# Shaping a minibinder interface against a DUF4333 protein

The target is a DUF4333 domain-containing protein from Actinomycetota.

Target sequence: MKTRALIAATFGLTMLLAACSNDETDYKENAQAFIMSDTVENAVGLTFTNAACTEPPSTDVGSKFQCTALGSDGVTYVFDLEIKDKDYYEVVGVAPKG

Starting binder: PIIQANFFLPLWKALPGPEALRVMRNQLRQYRELRREARRSERARRIYEDFRRRLREALPAFRERYPEAYRELEAEIAEVQ

The two are predicted to dock like this:
């Protein structure tokens, strides 16, 4: 599919329009990768593995979702996330799960 | 389109001095990155301005609690306007 879109300029515009929209799964997958990134490691002081997120209930601003991940200290953490702008979210809370 | 994500919490308040120094140094690095990115879009500028405000608000408490760490980072802190 993607390879054919690169062959034709008019069809390339169509494929770009389809690729310009993020859905709830895109937020989930992005957050799972972000939690395991150097940005989060530097901010929290731990590395995280096995990040598993829920999908937000919608892609609207204000929509909230959660992730869990295993910290390098052996503790599982819950991350609270919130969509703050189109195609943008922030981690707004982190706490041990239990 | 690319989904952007950020995490801006001052974790140093609950840490011993050496760890607080490391976290603040990392936050000052984030500040400089956001300052560079602020030229690229209106959203990047809003994120930068909000982070700068949060950081400026936190610096007096950091100075009082971690005076040695503050001294080590003084040049980088001075760049926060």
């Amino acid at each position: 599919m993607k390879t054919r879109a690169l062959i034709a300029a008019t069809f390339g515009l169509t494929m770009l329009l389809a690729a310009c929209s993020n859905d709830e799964t895109d937020y989930k997958e992005n957050a799972q990768a972000f939690i395991m990134s150097d940005t989060v490691e530097n901010a929290v002081g731990l590395t995280f593995t096995n990040a598993a997120c829920t999908e937000p209930p919608s892609t609207d601003v204000g929509s909230k979702f959660q992730c869990t991940a295993l910290g390098s200290d052996g503790v599982t953490y819950v991350f609270d996330l919130e969509i703050k702008d189109k195609d943008y979210y922030e981690v707004v809370g982190v706490a041990p799960k239990g | 389109p690319i989904i952007q994500a950020n995490f801006f919490l001052p974790l140093w308040k609950a840490l011993p001095g050496p760890e607080a120094l490391r976290v603040m140094r990392n936050q000052l690095r984030q500040y400089r990155e956001l300052r560079r990115e602020a030229r690229r879009s209106e959203r990047a500028r809003r994120i930068y301005e909000d982070f700068r405000r949060r950081l400026r608000e936190a610096l007096p408490a950091f100075r009082e609690r971690y005076p040695e760490a503050y001294r080590e980072l003084e040049a980088e802190i001075a760049e926060v306007q």

All structures and binding outcomes here are predictions drawn from computer models of the complex, not measurements.

## The binder's loop and helices

The first design carries A14Y in the binder's loop, and the modelled interface improves. Alanine has no lasting contact there, whereas tyrosine lies against target A95 and P96. An aromatic ring is a good partner for proline, which may explain the gain, although the binder also repositions and its L9 and L11 find new contacts. This design becomes the current lead.

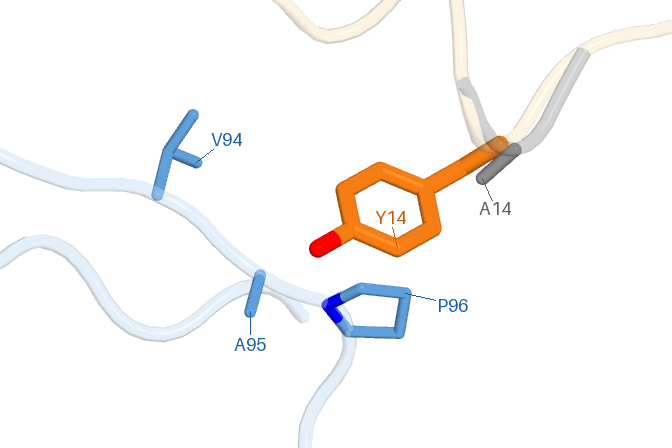
A14Y near target V94, A95 and P96, with the old binder overlaid on the new pose (old side chain gray, new orange, target blue). In every panel, a dashed line is a polar contact in that particular model; some don't hold up in repeat predictions, and the text doesn't count them.

Adding K13P+V23I+R29Q makes the modelled interaction stronger. In the binder's first helix, V23 only grazes target A43 and V44, while the longer isoleucine settles against V44. Q29 gives up arginine's hydrogen bond to the target's N42 backbone, and loop position 13 stays out of contact. Better hydrophobic packing is a plausible cause, but no edit is tested alone. All three are carried forward.

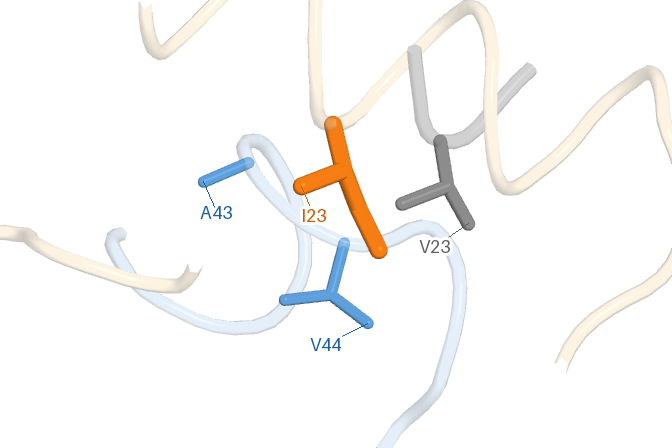
V23I beside target A43 and V44.

With I47V, in the second helix, the design ranks lower than the current lead. Both side chains touch target Y88, so the contacts show no clear cause. Valine, one carbon smaller, may cover the ring less fully. I47 stays.

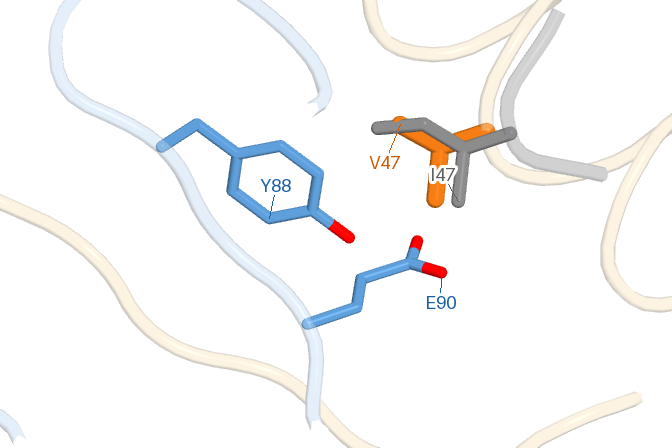
I47V with target Y88 and E90.

F8L+E19W+I47F is predicted to weaken binding greatly and is dropped. Binder L8 now brushes target A43, W19 reaches target L46 where glutamate only skimmed V44, and F47 keeps the contact with target Y88. Binder P10, however, loses target V94. The bulkier rings may fit poorly, but the contacts do not account for so large a decline.

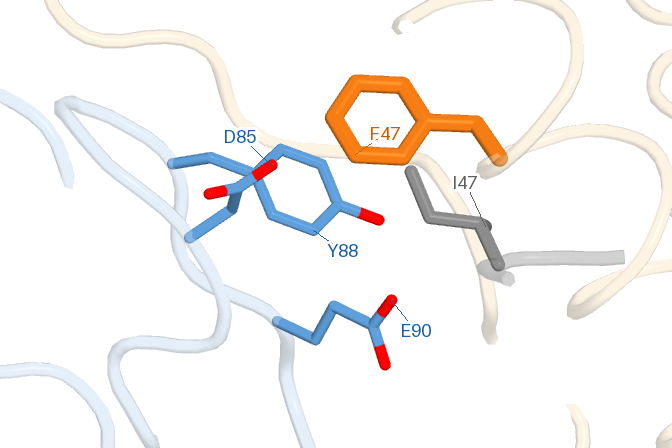
I47F among target D85, Y88 and E90.

Back in the loop, Y14L leaves the ranking essentially unchanged. Leucine keeps target P96 and trades A95 for Y77 and V94, while binder P10 gains target V92. This patch seems to accept either an aromatic or an aliphatic side chain of sufficient reach. The current lead retains Y14.

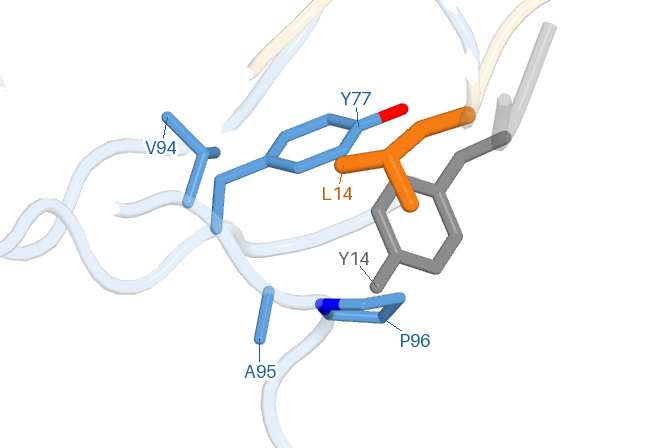
Y14L against target Y77, V94, A95 and P96.

## The binder's strand and polar helix positions

The modelled interface deteriorates sharply with Q4F+N6I+R22Q. In the current lead, strand residue Q4 rests against target F34 and Y89, N6 has no regular partner, and helix residue R22 meets target G45 and hydrogen-bonds to the N42 backbone. The variant cannot be placed reliably on the target, so the cause is unresolved and the edits are discarded.

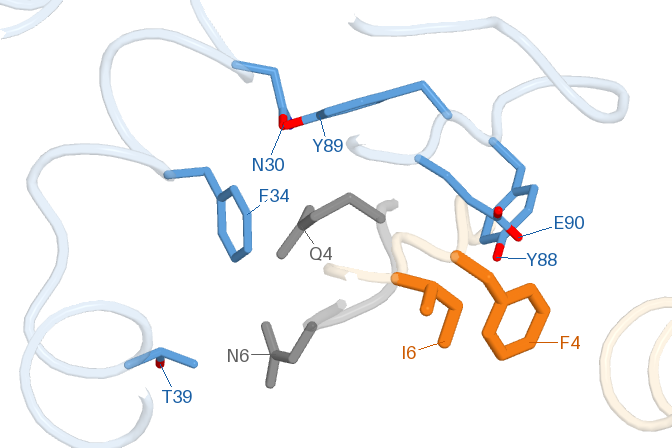
Q4F+N6I laid onto the earlier pose, near target F34, Y88 and Y89.

Q4P+I23V ranks below the current lead. Proline still touches target F34 and Y89, and valine still touches target V44, but the binder moves and its N-terminus picks up target E24 and T25. Proline's rigid backbone or valine's shorter reach could be responsible. Neither edit is kept.

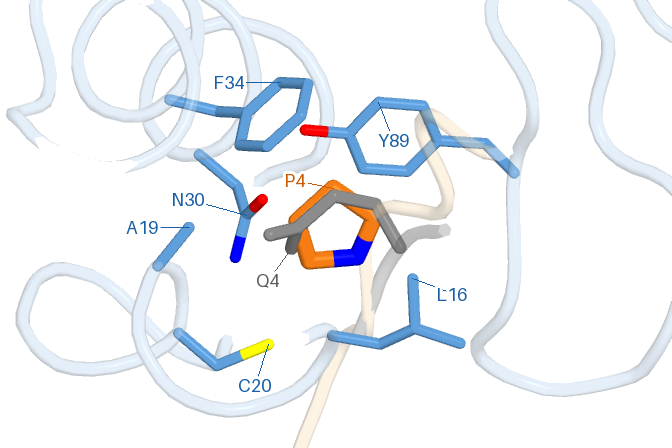
Q4P near target N30, F34 and Y89, with the old binder overlaid on the new pose.

For F8P+N26R+D50Q, the modelled interaction gets much weaker. Beforehand, binder F8 has no stable contact, N26 sits against target A43, and D50 forms a salt bridge with target K84 close to the like-charged E90. Glutamine would remove both that attraction and that repulsion, and proline would constrain the loop. With no dependable model of the complex, these remain conjectures. The current lead stands.

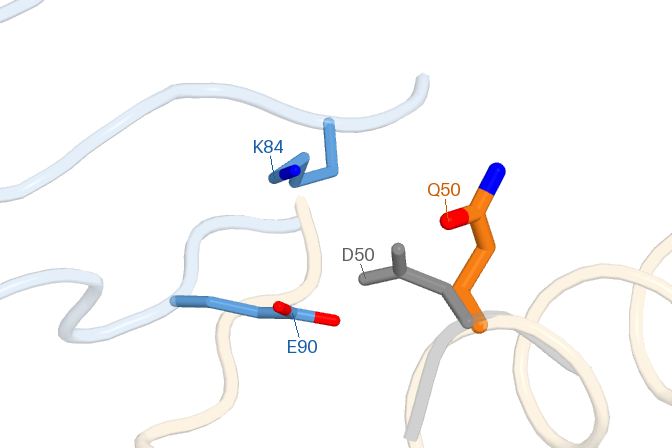
D50Q laid onto the earlier pose, beside target K84 and E90.

On its own, N26L is predicted to weaken binding. Leucine contacts target A43 just as asparagine does, but binder R22, a helical turn away, loses its contact with target G45. The larger, nonpolar side chain may disturb how the helix sits, so N26 remains.

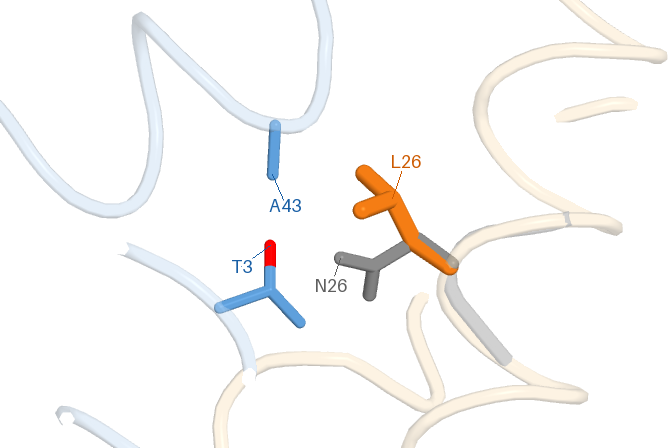
N26L with target T3 and A43, the old binder overlaid on the new pose.

Q4H+A5H+R43E ranks far lower and is set aside. The histidines preserve the strand's contacts with target F34, Y88 and Y89. Binder R43, in the second helix, lies against target D85 and Y88, forms a salt bridge with D85 and hydrogen-bonds to the K86 backbone, whereas glutamate merely grazes D85. Placing one acid beside another is a likely cost, though the histidines may contribute.

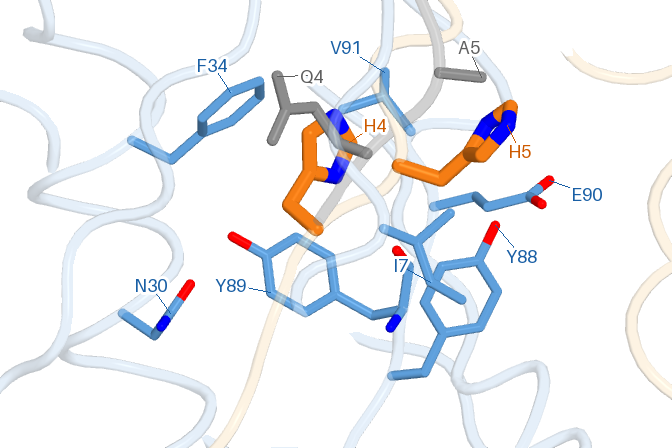
Q4H+A5H among target F34, Y88, Y89 and V91.

## The loop and the N-terminal segment

With L11Y+E19L, the modelled interface improves. The local contacts do not explain why: binder L11 touches target V44, Y77 and V94, tyrosine holds none of them, and position 19 only skims V44 either way. The binder does settle differently, however. Its I3 replaces I2 against target D26, P1 makes a backbone hydrogen bond to target N22, and Q4 and N6 pair with the target's backbone. Binder W12 lies against the residues that L11 touched. This arrangement may underlie the gain, and both edits join the current lead.

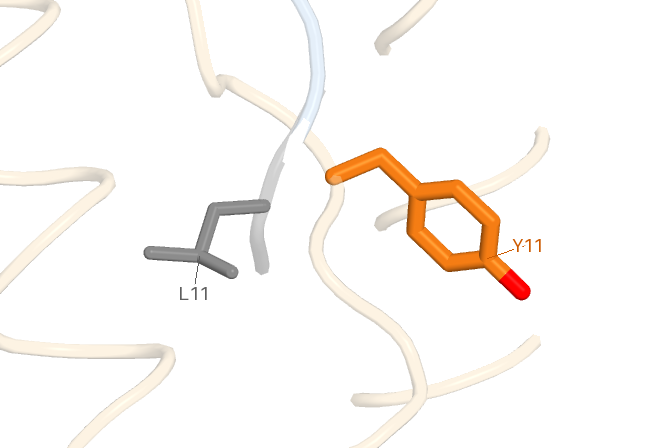
L11Y with the old binder overlaid on the new pose and no target residue near enough to draw.

Q4P+W12Y makes the modelled interaction weaker. Binder Q4 shares backbone hydrogen bonds with target D87 and Y89. Proline, which lacks an amide hydrogen, instead leans on target F34 and Y89, and the binder slips back to placing I2 against target D26. Y12 also loses tryptophan's contacts with target V44, Y77 and V94, including a hydrogen bond to the V94 backbone. Either loss could matter, and neither edit is retained.

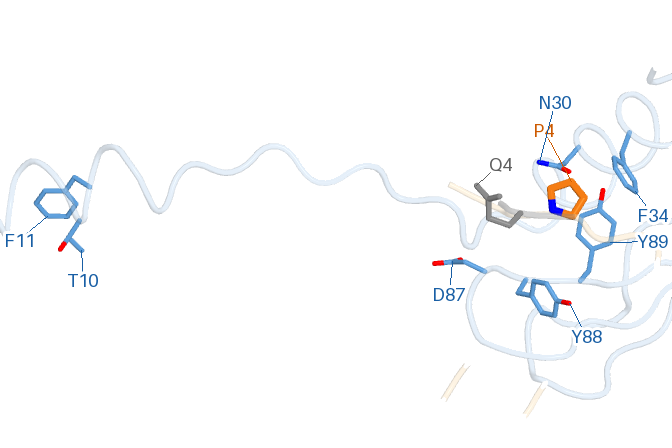
Q4P beside target F34, D87, Y88 and Y89.

The design with Q4V+E37F+R43I falls far below the current lead and is rejected. Binder E37 has no persistent target contact to lose, but Q4 pairs with the target strand and R43 hydrogen-bonds to the target's K86 backbone, which an isoleucine side chain cannot do. The variant's placement is too uncertain to single out a cause.

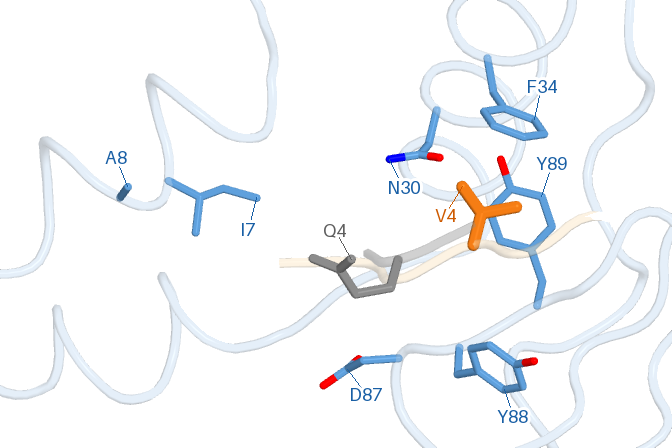
Q4V near target F34, D87, Y88 and Y89.

## Where the strand meets the loop

F7I+L34W+R46Q is predicted to weaken binding substantially. Binder I7 keeps phenylalanine's contact with target A43 and adds F34 and V91, while the previously uninvolved position 34 brushes target Y88. Yet Q46 loses the salt bridge to target D85, and binder W12 and R22 lose their hydrogen bonds to the target backbone. The extra packing apparently cannot offset these polar losses, and the current lead is unchanged.

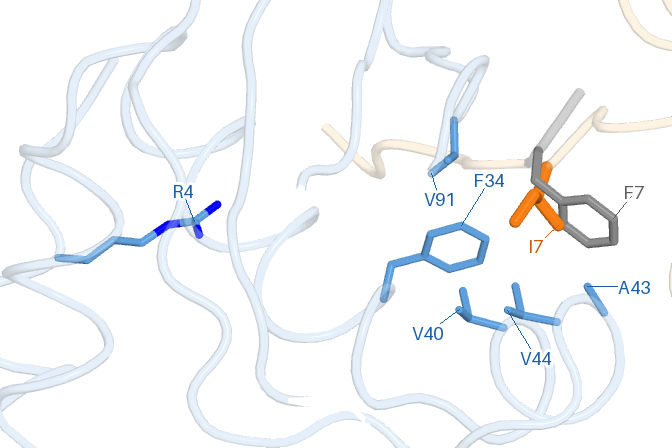
F7I surrounded by target F34, A43, V44 and V91.

Under Q4P+N6A, the modelled interface deteriorates markedly. Binder Q4 and N6 together make backbone hydrogen bonds to target D87, Y89 and V91, and N6 also touches target Y88. These give way to proline against target F34 and Y89 and alanine against F34, as the N-terminal segment slides. Disrupted strand pairing is the likely explanation. Both edits are left out.

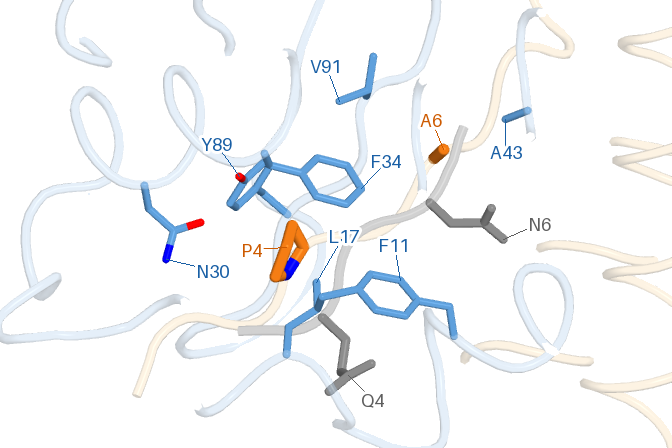
Q4P+N6A with target F34, Y89 and V91.

F8W+L9K yields a much weaker modelled interaction and is not adopted. In the current lead, F8 pairs its backbone with target V91, and L9 nestles against target V91, G93 and V94. Lysine would bring a charge onto this nonpolar patch, and tryptophan might crowd the junction, but there is no trustworthy structure to check either idea.

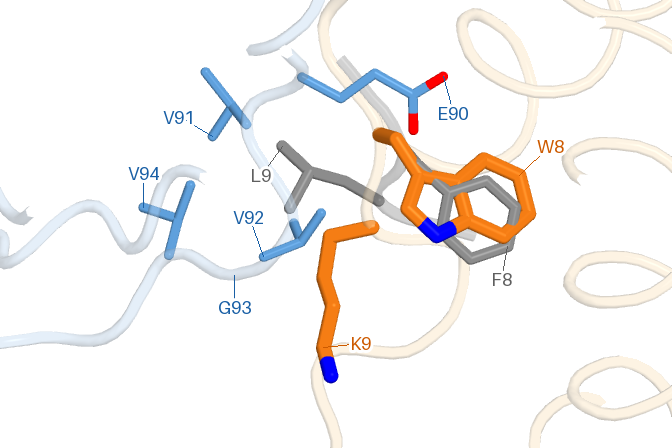
F8W+L9K along target E90, V91, V92, G93 and V94.

## The whole interface

The best design carries L11Y+K13P+A14Y+E19L+V23I+R29Q. It ranks far higher than the starting binder, and its interface is predicted with confidence.

Final binder: PIIQANFFLPYWPYLPGPLALRIMRNQLQQYRELRREARRSERARRIYEDFRRRLREALPAFRERYPEAYRELEAEIAEVQ

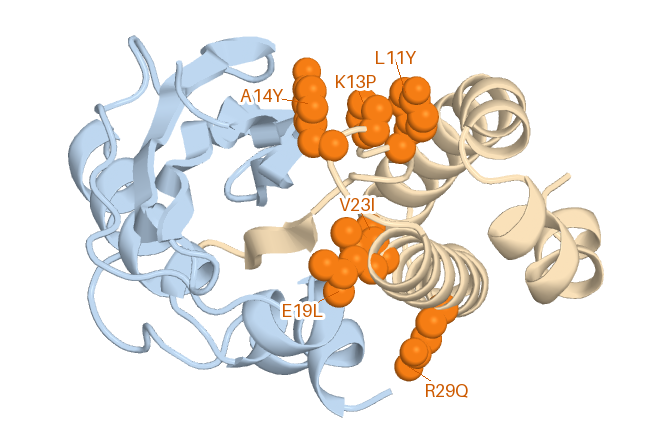
The final complex, with the target pale blue, the binder pale orange and side chains that differ from the start as orange spheres.

The predictions favor a binder whose positions 4, 6 and 8 pair by backbone with target D87, Y89 and V91, with binder I3 and A5 lying against nearby aromatic rings. They also favor substantial nonpolar side chains in the loop: L9 and W12 around target V94, and tyrosine or leucine at position 14 against target P96.

On the helices, the preferred design places I23 against target V44, I47 against target Y88 and a small polar N26 beside target A43. Binder R22 and R43 hydrogen-bond to the target backbone, while R46, D50 and R54 complement target D85, K84 and E90, respectively.

Single edits argue against valine at binder position 47 and leucine at 26. Combined edits suggest, less certainly, avoiding proline in the pairing segment, a charge at 9, a smaller ring at 12 and removal of the arginines that face the target.